A nanobody against the methionine loop of SufT

A methionine at the start of a short strand is the most distinctive residue of this site on SufT, an Fe-S protein maturation auxiliary factor from Bacteroidota. It follows a proline-bearing loop, beside a helix with acidic side chains. All structures and outcomes here are computed, and no affinity has been measured.

Target sequence: MRKRTNEEQNIFELLKGVIDPELMINIIDLGLVYDIRHKPAEEKIEVEITLTSPGCPMGDVIIEDAKQLIENHFRNFKVEILLVWEPAWNKEMLSEAGKKALGSI

Starting nanobody: QVQLQESGGGLVQAGGSLRLSCAASGYTGIIYFMGWYRQAPGKEREFVAAINSRGLTSYADSVKGRFTISRDNAKNTVYLQMNSLKPEDTAVYYCAAILNIPEFERYWGQGTQVTVSS

Computed backbone of the complex, before any changes:
């Protein structure tokens, strides 16, 4: 697994502010963020995000929220949120905090 | 200490309207997310509507076009305007919020009863 740069780690922490409205769990703790690529020479940020299922009704809101959050902190960057399906999401991808939050629903 | 207080519930005839309010107090930091959830007797709690700190709104399919969520950031208050109410909307409505204390913890109100008669 590739190590995140300092800025990629900052983006990772920002994304804890993106909440799945149905589950009330942030997308980092849900394990939905597969990759973060900070490309300063191109002024570009790419984030690979999955959803808990292909029929997830909150997908559009999650994607738009992540995009706006990162663009607000990186004003000159083009941010692309890429929806990916491989590997398929599963419950093993939850963080320990995510497992606790899901179990308390 | 953080508290969420719902108001505006009550009894209304089908086709009528209600406006729910939820005020958050005891917190001055970032409120990342506020939303409404409902639970009818014998059923699981379900998502109704939410608004986040960036103003993006989301709605359950069953309420789209009839319910509108809005927020007043200066008052830390979220509103749910409920129009064209149906008996199926009968439930206890809970306000919920995600705050940065403790890190991204969920907070719930005590709930307000909404009853829609036919």

Residues are numbered sequentially along each chain, not by an antibody scheme. Nanobody Phe33, Tyr37, Ala96, Ile98, Arg106 and Trp108 surround that methionine, target Met24, while CDR2 faces the helix carrying target Glu64 and Asp65. Each step makes substitutions in the template, the best nanobody so far.

The first step makes Ile98→Val and Arg106→Gln in CDR3. Ile98 rests on target Ile19 and Met24. Arg106 lies against Met24 and hydrogen-bonds to target Ser104 and the backbone of Leu23 and Ala101. With these substitutions, the predicted interaction is essentially undisturbed, and the template stays. Valine keeps both partners, while glutamine bonds to the Leu23 and Met24 backbone, which may offset its shorter reach.

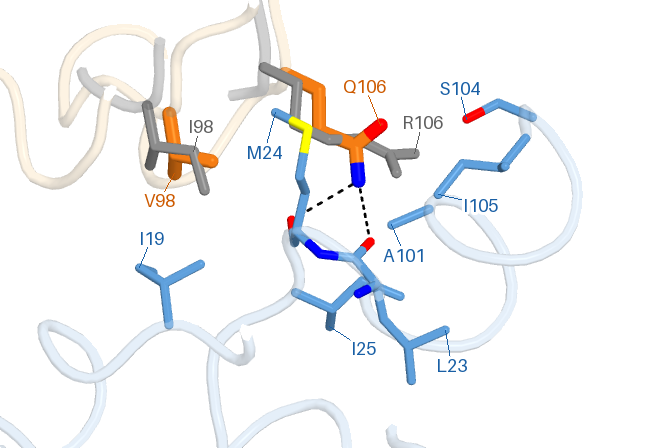
Ile98→Val and Arg106→Gln near target Ile19, Leu23, Met24 and Ala101, with old side chains gray, new ones orange and target residues blue. Here and below, any dashes link polar atoms that lie close in one sampled model; a bond that most other predictions lack is treated as absent in the text.

Next come Leu56→Tyr in CDR2 and Ile98→Leu. Leu56 lies along target Glu64, Asp65 and Gln68, and Ile98 spans Ile19 and Met24. The computed verdict is reduced binding. Tyrosine gives up Gln68 and leucine gives up Met24, so poorer packing at either place could be responsible.

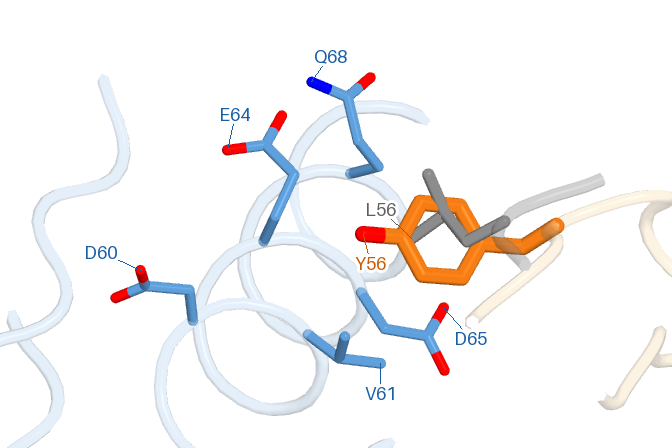
Leu56→Tyr beside target Glu64, Asp65 and Gln68.

Asn52→Lys and Tyr59→Leu both fall in CDR2, where Asn52 hydrogen-bonds to target Asp65 and Tyr59 grazes target Met58. Here the pair sharply lowers predicted binding. Lysine forms a salt bridge with Asp65 and leucine brushes target Val61, but Phe33 leaves target Pro21 and Arg54 loses its bond to the target backbone. The long lysine may unsettle its neighbors.

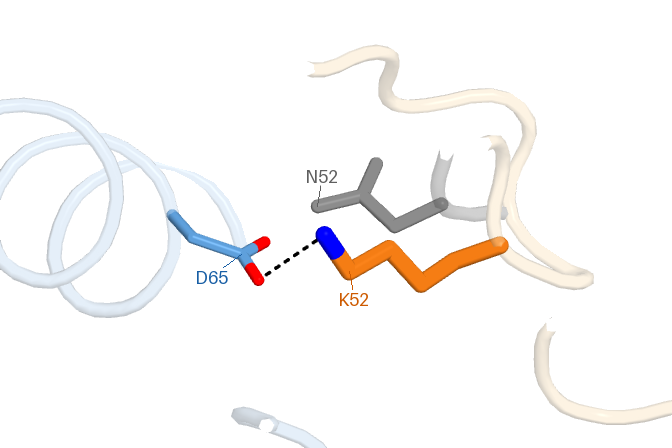
Asn52→Lys beside target Asp65.

Leu56→Arg is paired with Ala96→Pro, changing the leucine on the target helix and a CDR3 alanine that touches Met24. Per the model, the pair probably lowers affinity. Arginine gains a salt bridge to Asp65 and a hydrogen bond to Gln68, and proline still meets Met24. These contacts do not explain the loss, though proline might strain the backbone.

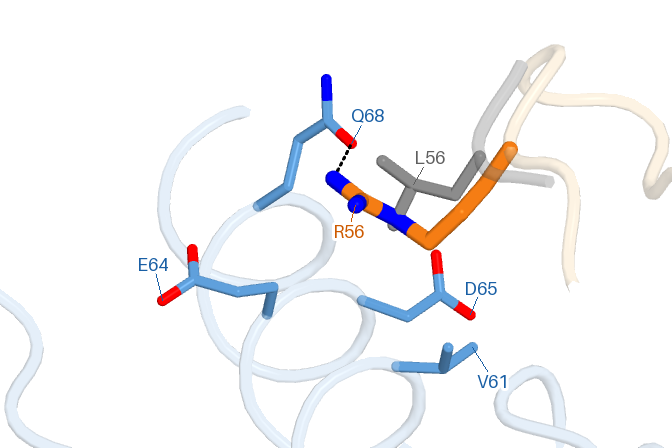
Leu56→Arg beside target Val61, Glu64, Asp65 and Gln68.

Asn52→Met and Leu56→Glu replace the hydrogen-bond partner of target Asp65 and the leucine packed alongside. The modeled binding outlook is likely negative. Methionine spreads over target Ile19, Pro21, Val61 and Asp65 without that bond. Glutamate bonds to Gln68 but sits near Glu64, so repulsion may add to the cost.

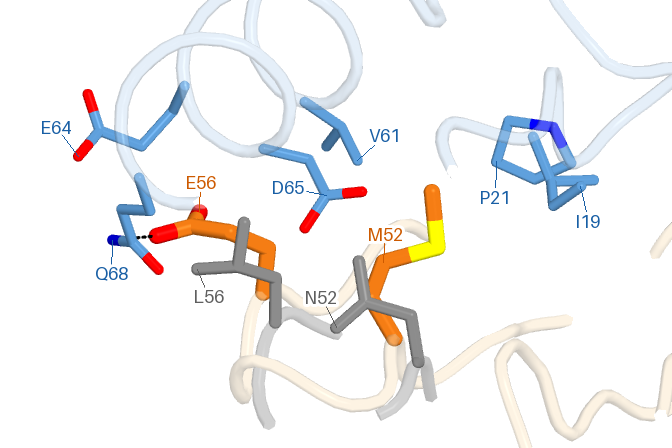
Asn52→Met and Leu56→Glu among target Ile19, Pro21, Val61, Glu64, Asp65 and Gln68.

In CDR1, Ile30→Val and Tyr32→Leu alter one residue with no steady target contact and one that rests on target Gly17. When the pair is modeled, the complex is stabilized, and this design becomes the template. Neither new side chain touches the target steadily, so the contacts leave the gain unexplained.

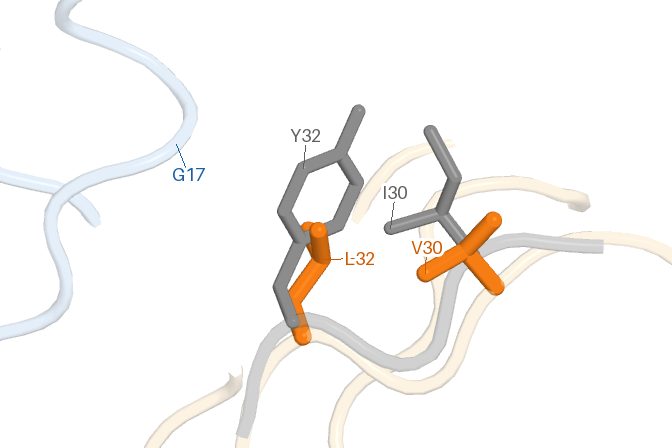
Ile30→Val and Tyr32→Leu near target Gly17.

Arg54→Phe and Leu56→Gly change the CDR2 face on the target helix. Arg54 forms a salt bridge with Asp65, bonds to the Gly17 backbone and touches Leu69, while Leu56 covers Glu64, Asp65 and Gln68. Due to this pair, the predicted interaction is badly undermined. Phenylalanine meets target Leu69 and Asn72, and glycine holds nothing. The loop has probably lost too much of its polar anchoring and packing.

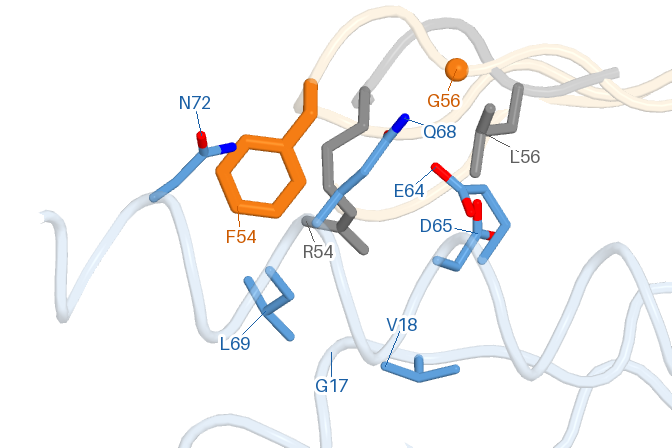
Arg54→Phe and Leu56→Gly near target Gly17, Asp65, Gln68, Leu69 and Asn72.

Phe33→Lys comes with Ile98→Leu. The CDR1 phenylalanine covers target Ile19, Pro21 and Met24, and Ile98 shares Ile19 and Met24. The computed verdict is greatly reduced binding. No reliable binding geometry emerges, so there are no new contacts to read. A charge in place of the ring plausibly suits this nonpolar patch poorly.

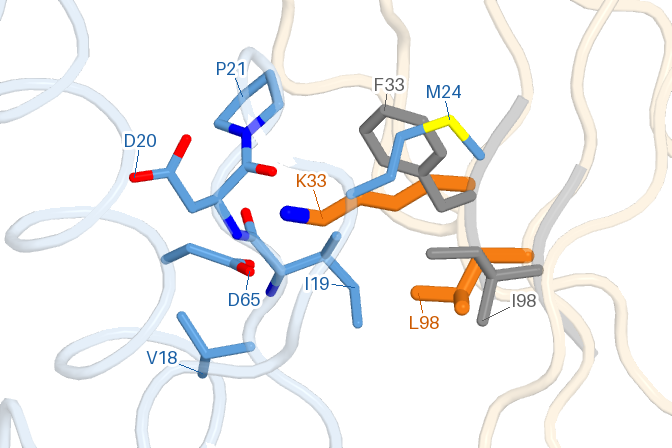
Phe33→Lys and Ile98→Leu, laid onto the earlier design's pose, near target Ile19, Pro21 and Met24.

Asn52→Val and Ala96→Phe replace the amide bonded to target Asp65 and the methyl group against Met24. Here the substitutions steeply lower predicted binding. Valine hardly reaches Asp65. The new ring touches Met24, but Phe33 and Ile98 both lose it, which suggests crowding around the methionine.

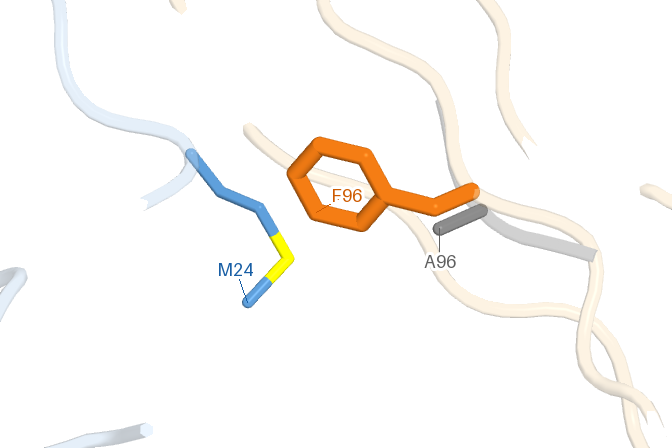
Ala96→Phe beside target Met24.

Phe33→Tyr adds a hydroxyl to the ring on the target's nonpolar patch, and Tyr59→His changes the residue skimming target Met58. Per the model, affinity probably falls. Tyrosine keeps the ring's contacts and bonds to the Pro21 backbone, histidine still skims Met58, and nanobody Ser58 slips off Pro21. The cause is unclear, although burying a hydroxyl can cost more than its bond repays.

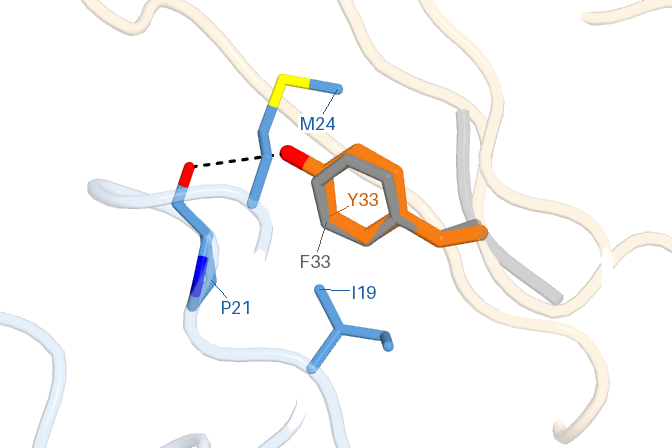
Phe33→Tyr against target Ile19, Pro21 and Met24.

Arg54→Phe and Arg106→Trp replace the arginines that bond to target Gly17 and Asp65 on one side and Leu23 and Ala101 on the other. The modeled outlook for binding is strongly negative. The nanobody shifts, leaving Phe54 without a steady partner and Trp106 against target Val61, Glu64 and Asp65. Those polar bonds probably help fix its orientation.

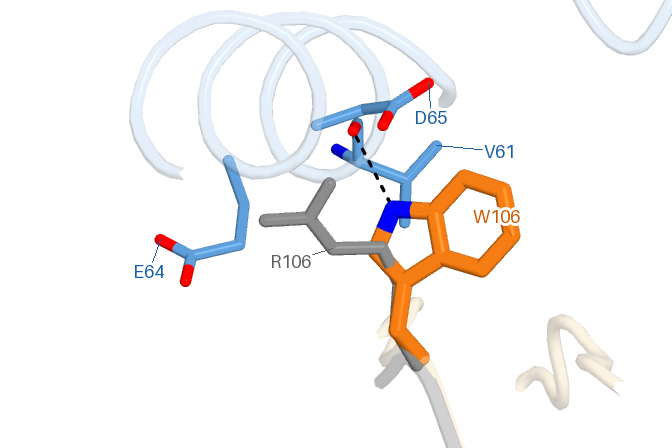
Arg106→Trp near target Val61, Glu64 and Asp65, with the old binder laid onto the new pose.

Phe33→Trp and Ile98→Val alter the two side chains that share target Ile19 and Met24. When they are modeled together, the complex is severely destabilized. Tryptophan keeps Ile19 and Pro21 but trades Met24 for Val61, and valine retains only Met24. Since Val98 was tolerated in another pairing, the larger ring is the likelier cause.

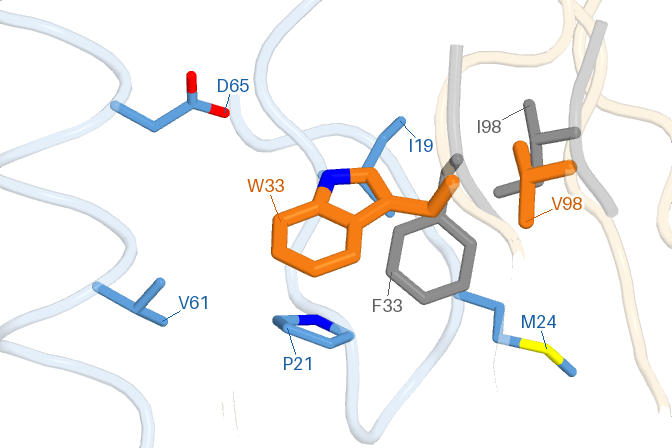
Phe33→Trp and Ile98→Val among target Ile19, Pro21, Met24 and Val61.

Phe33→Leu is combined with Ala97→Arg, changing the ring over target Ile19, Pro21 and Met24 and a CDR3 alanine at the fringe of Met24. Due to these substitutions, the computed interaction is deeply undermined. The model cannot place the nanobody with confidence. Leucine may cover the patch poorly, or arginine may disturb CDR3.

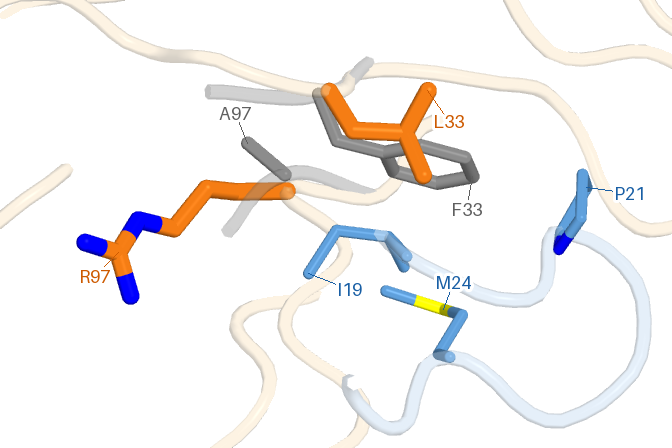
Phe33→Leu and Ala97→Arg, laid onto the earlier design's pose, near target Ile19, Pro21 and Met24.

Phe33→Trp and Arg54→Pro replace that same ring and the arginine linking target Gly17 to Asp65. The predicted verdict is much weaker binding. Tryptophan again misses Met24, and proline makes no lasting contact. Both the nonpolar fit and the polar anchoring appear to suffer.

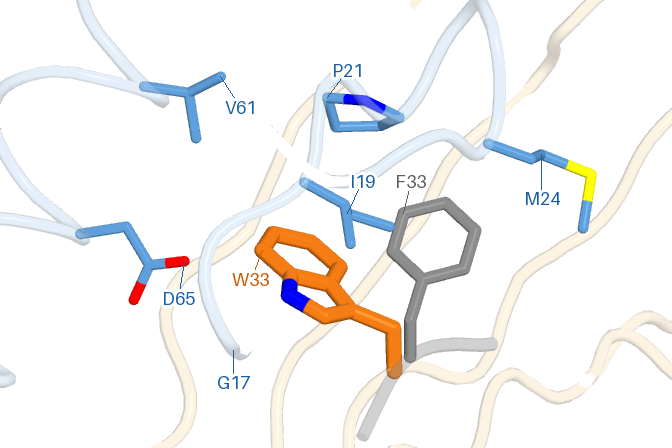
Phe33→Trp near target Ile19, Pro21 and Met24.

Phe33→Pro and Leu56→Met alter the cover on the target's nonpolar patch and the packing along Glu64, Asp65 and Gln68. Here the pair lowers modeled binding by a wide margin. Proline reaches only Ile19, methionine misses Gln68, and nanobody Ala96 and Trp108 come away from Met24. Without the ring, the whole cluster seems to loosen.

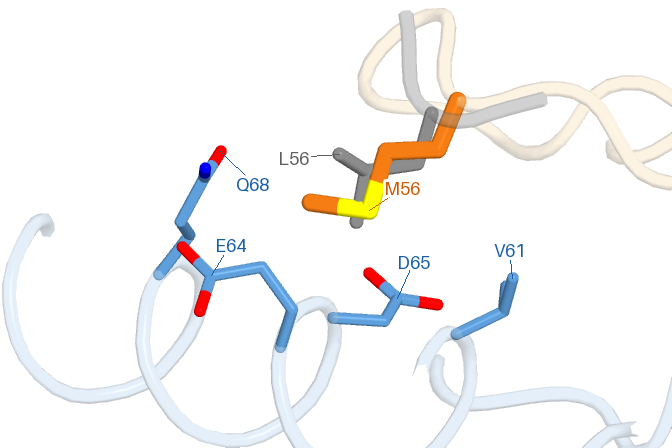
Leu56→Met beside target Glu64, Asp65 and Gln68.

Ser53→Asp changes a CDR2 residue with no steady partner, and Phe104→Gln changes a CDR3 ring resting on target Lys16. Per the model, the pair probably boosts affinity, and it is carried into the template. Asp53 stays clear of the target, while Gln104 hydrogen-bonds to the Lys16 backbone and to target Asn26. An amide plausibly suits this polar edge better than a ring, though the aspartate may contribute indirectly.

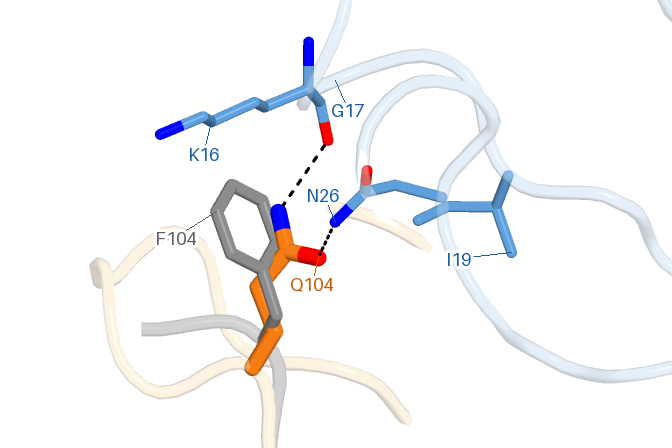
Phe104→Gln near target Lys16 and Asn26.

Ala96→Trp and Arg106→Ile replace two neighbors of target Met24, the arginine also bonding to Leu23, Ala101 and Ser104. The computed binding outlook is very poor. Both new residues touch Met24, and isoleucine reaches target Ile105, but the arginine's bonds vanish. Phe33 loses Pro21 and Met24, and framework Tyr37 moves its backbone bond from Pro21 to target Glu22. Crowding and lost polar bonds may both be at work.

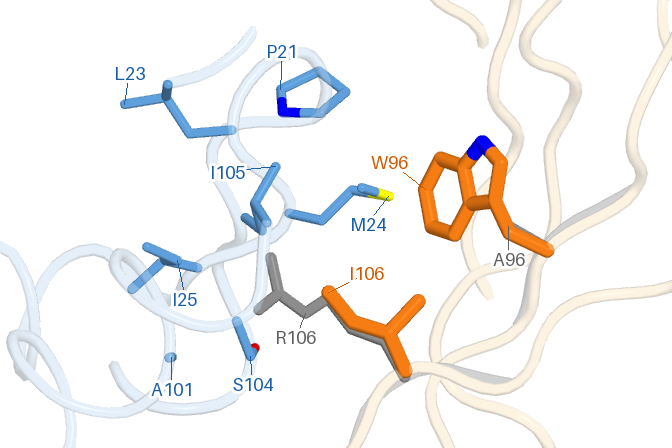
Ala96→Trp and Arg106→Ile near target Pro21, Leu23, Met24, Ala101 and Ile105.

The best design overall carries Ile30→Val, Tyr32→Leu, Ser53→Asp and Phe104→Gln. It is predicted to bind better than the start, with a confidently modeled interface in which Leu32 now rests on target Gly17 and Ile19.

Final nanobody: QVQLQESGGGLVQAGGSLRLSCAASGYTGVILFMGWYRQAPGKEREFVAAINDRGLTSYADSVKGRFTISRDNAKNTVYLQMNSLKPEDTAVYYCAAILNIPEQERYWGQGTQVTVSS

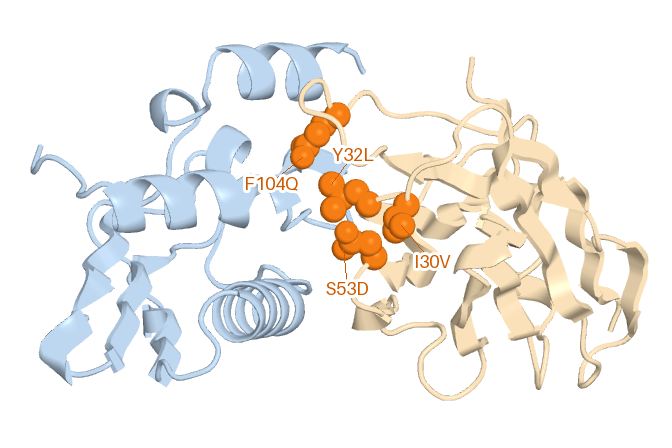
The whole final complex, with the target pale blue, the nanobody pale orange and the side chains that differ from the start as orange spheres.

Because substitutions came in pairs, the preference at any one position is an inference. Over target Ile19, Pro21 and Met24, the predictions favor Phe33, supported by a small Ala96 and a β-branched residue at 98. Framework Tyr37, Phe47 and Trp108, never varied, complete the packing on Pro21 and Met24. Around this core they favor hydrogen-bonding side chains: Asn52 and Arg54 toward target Asp65, Gln104 toward Lys16 and Asn26, and arginine or perhaps glutamine at 106 toward the Leu23 backbone. Leucine remains the preferred residue at 56, and Val30 with Leu32 is favored in CDR1.

The predictions disfavor every replacement tried for Phe33, bulk at 96, acid beside target Glu64, and nonpolar residues at 52, 54 or 106. New salt bridges to Asp65 do not suffice to raise predicted binding, and the favored designs leave the fit around Met24 intact.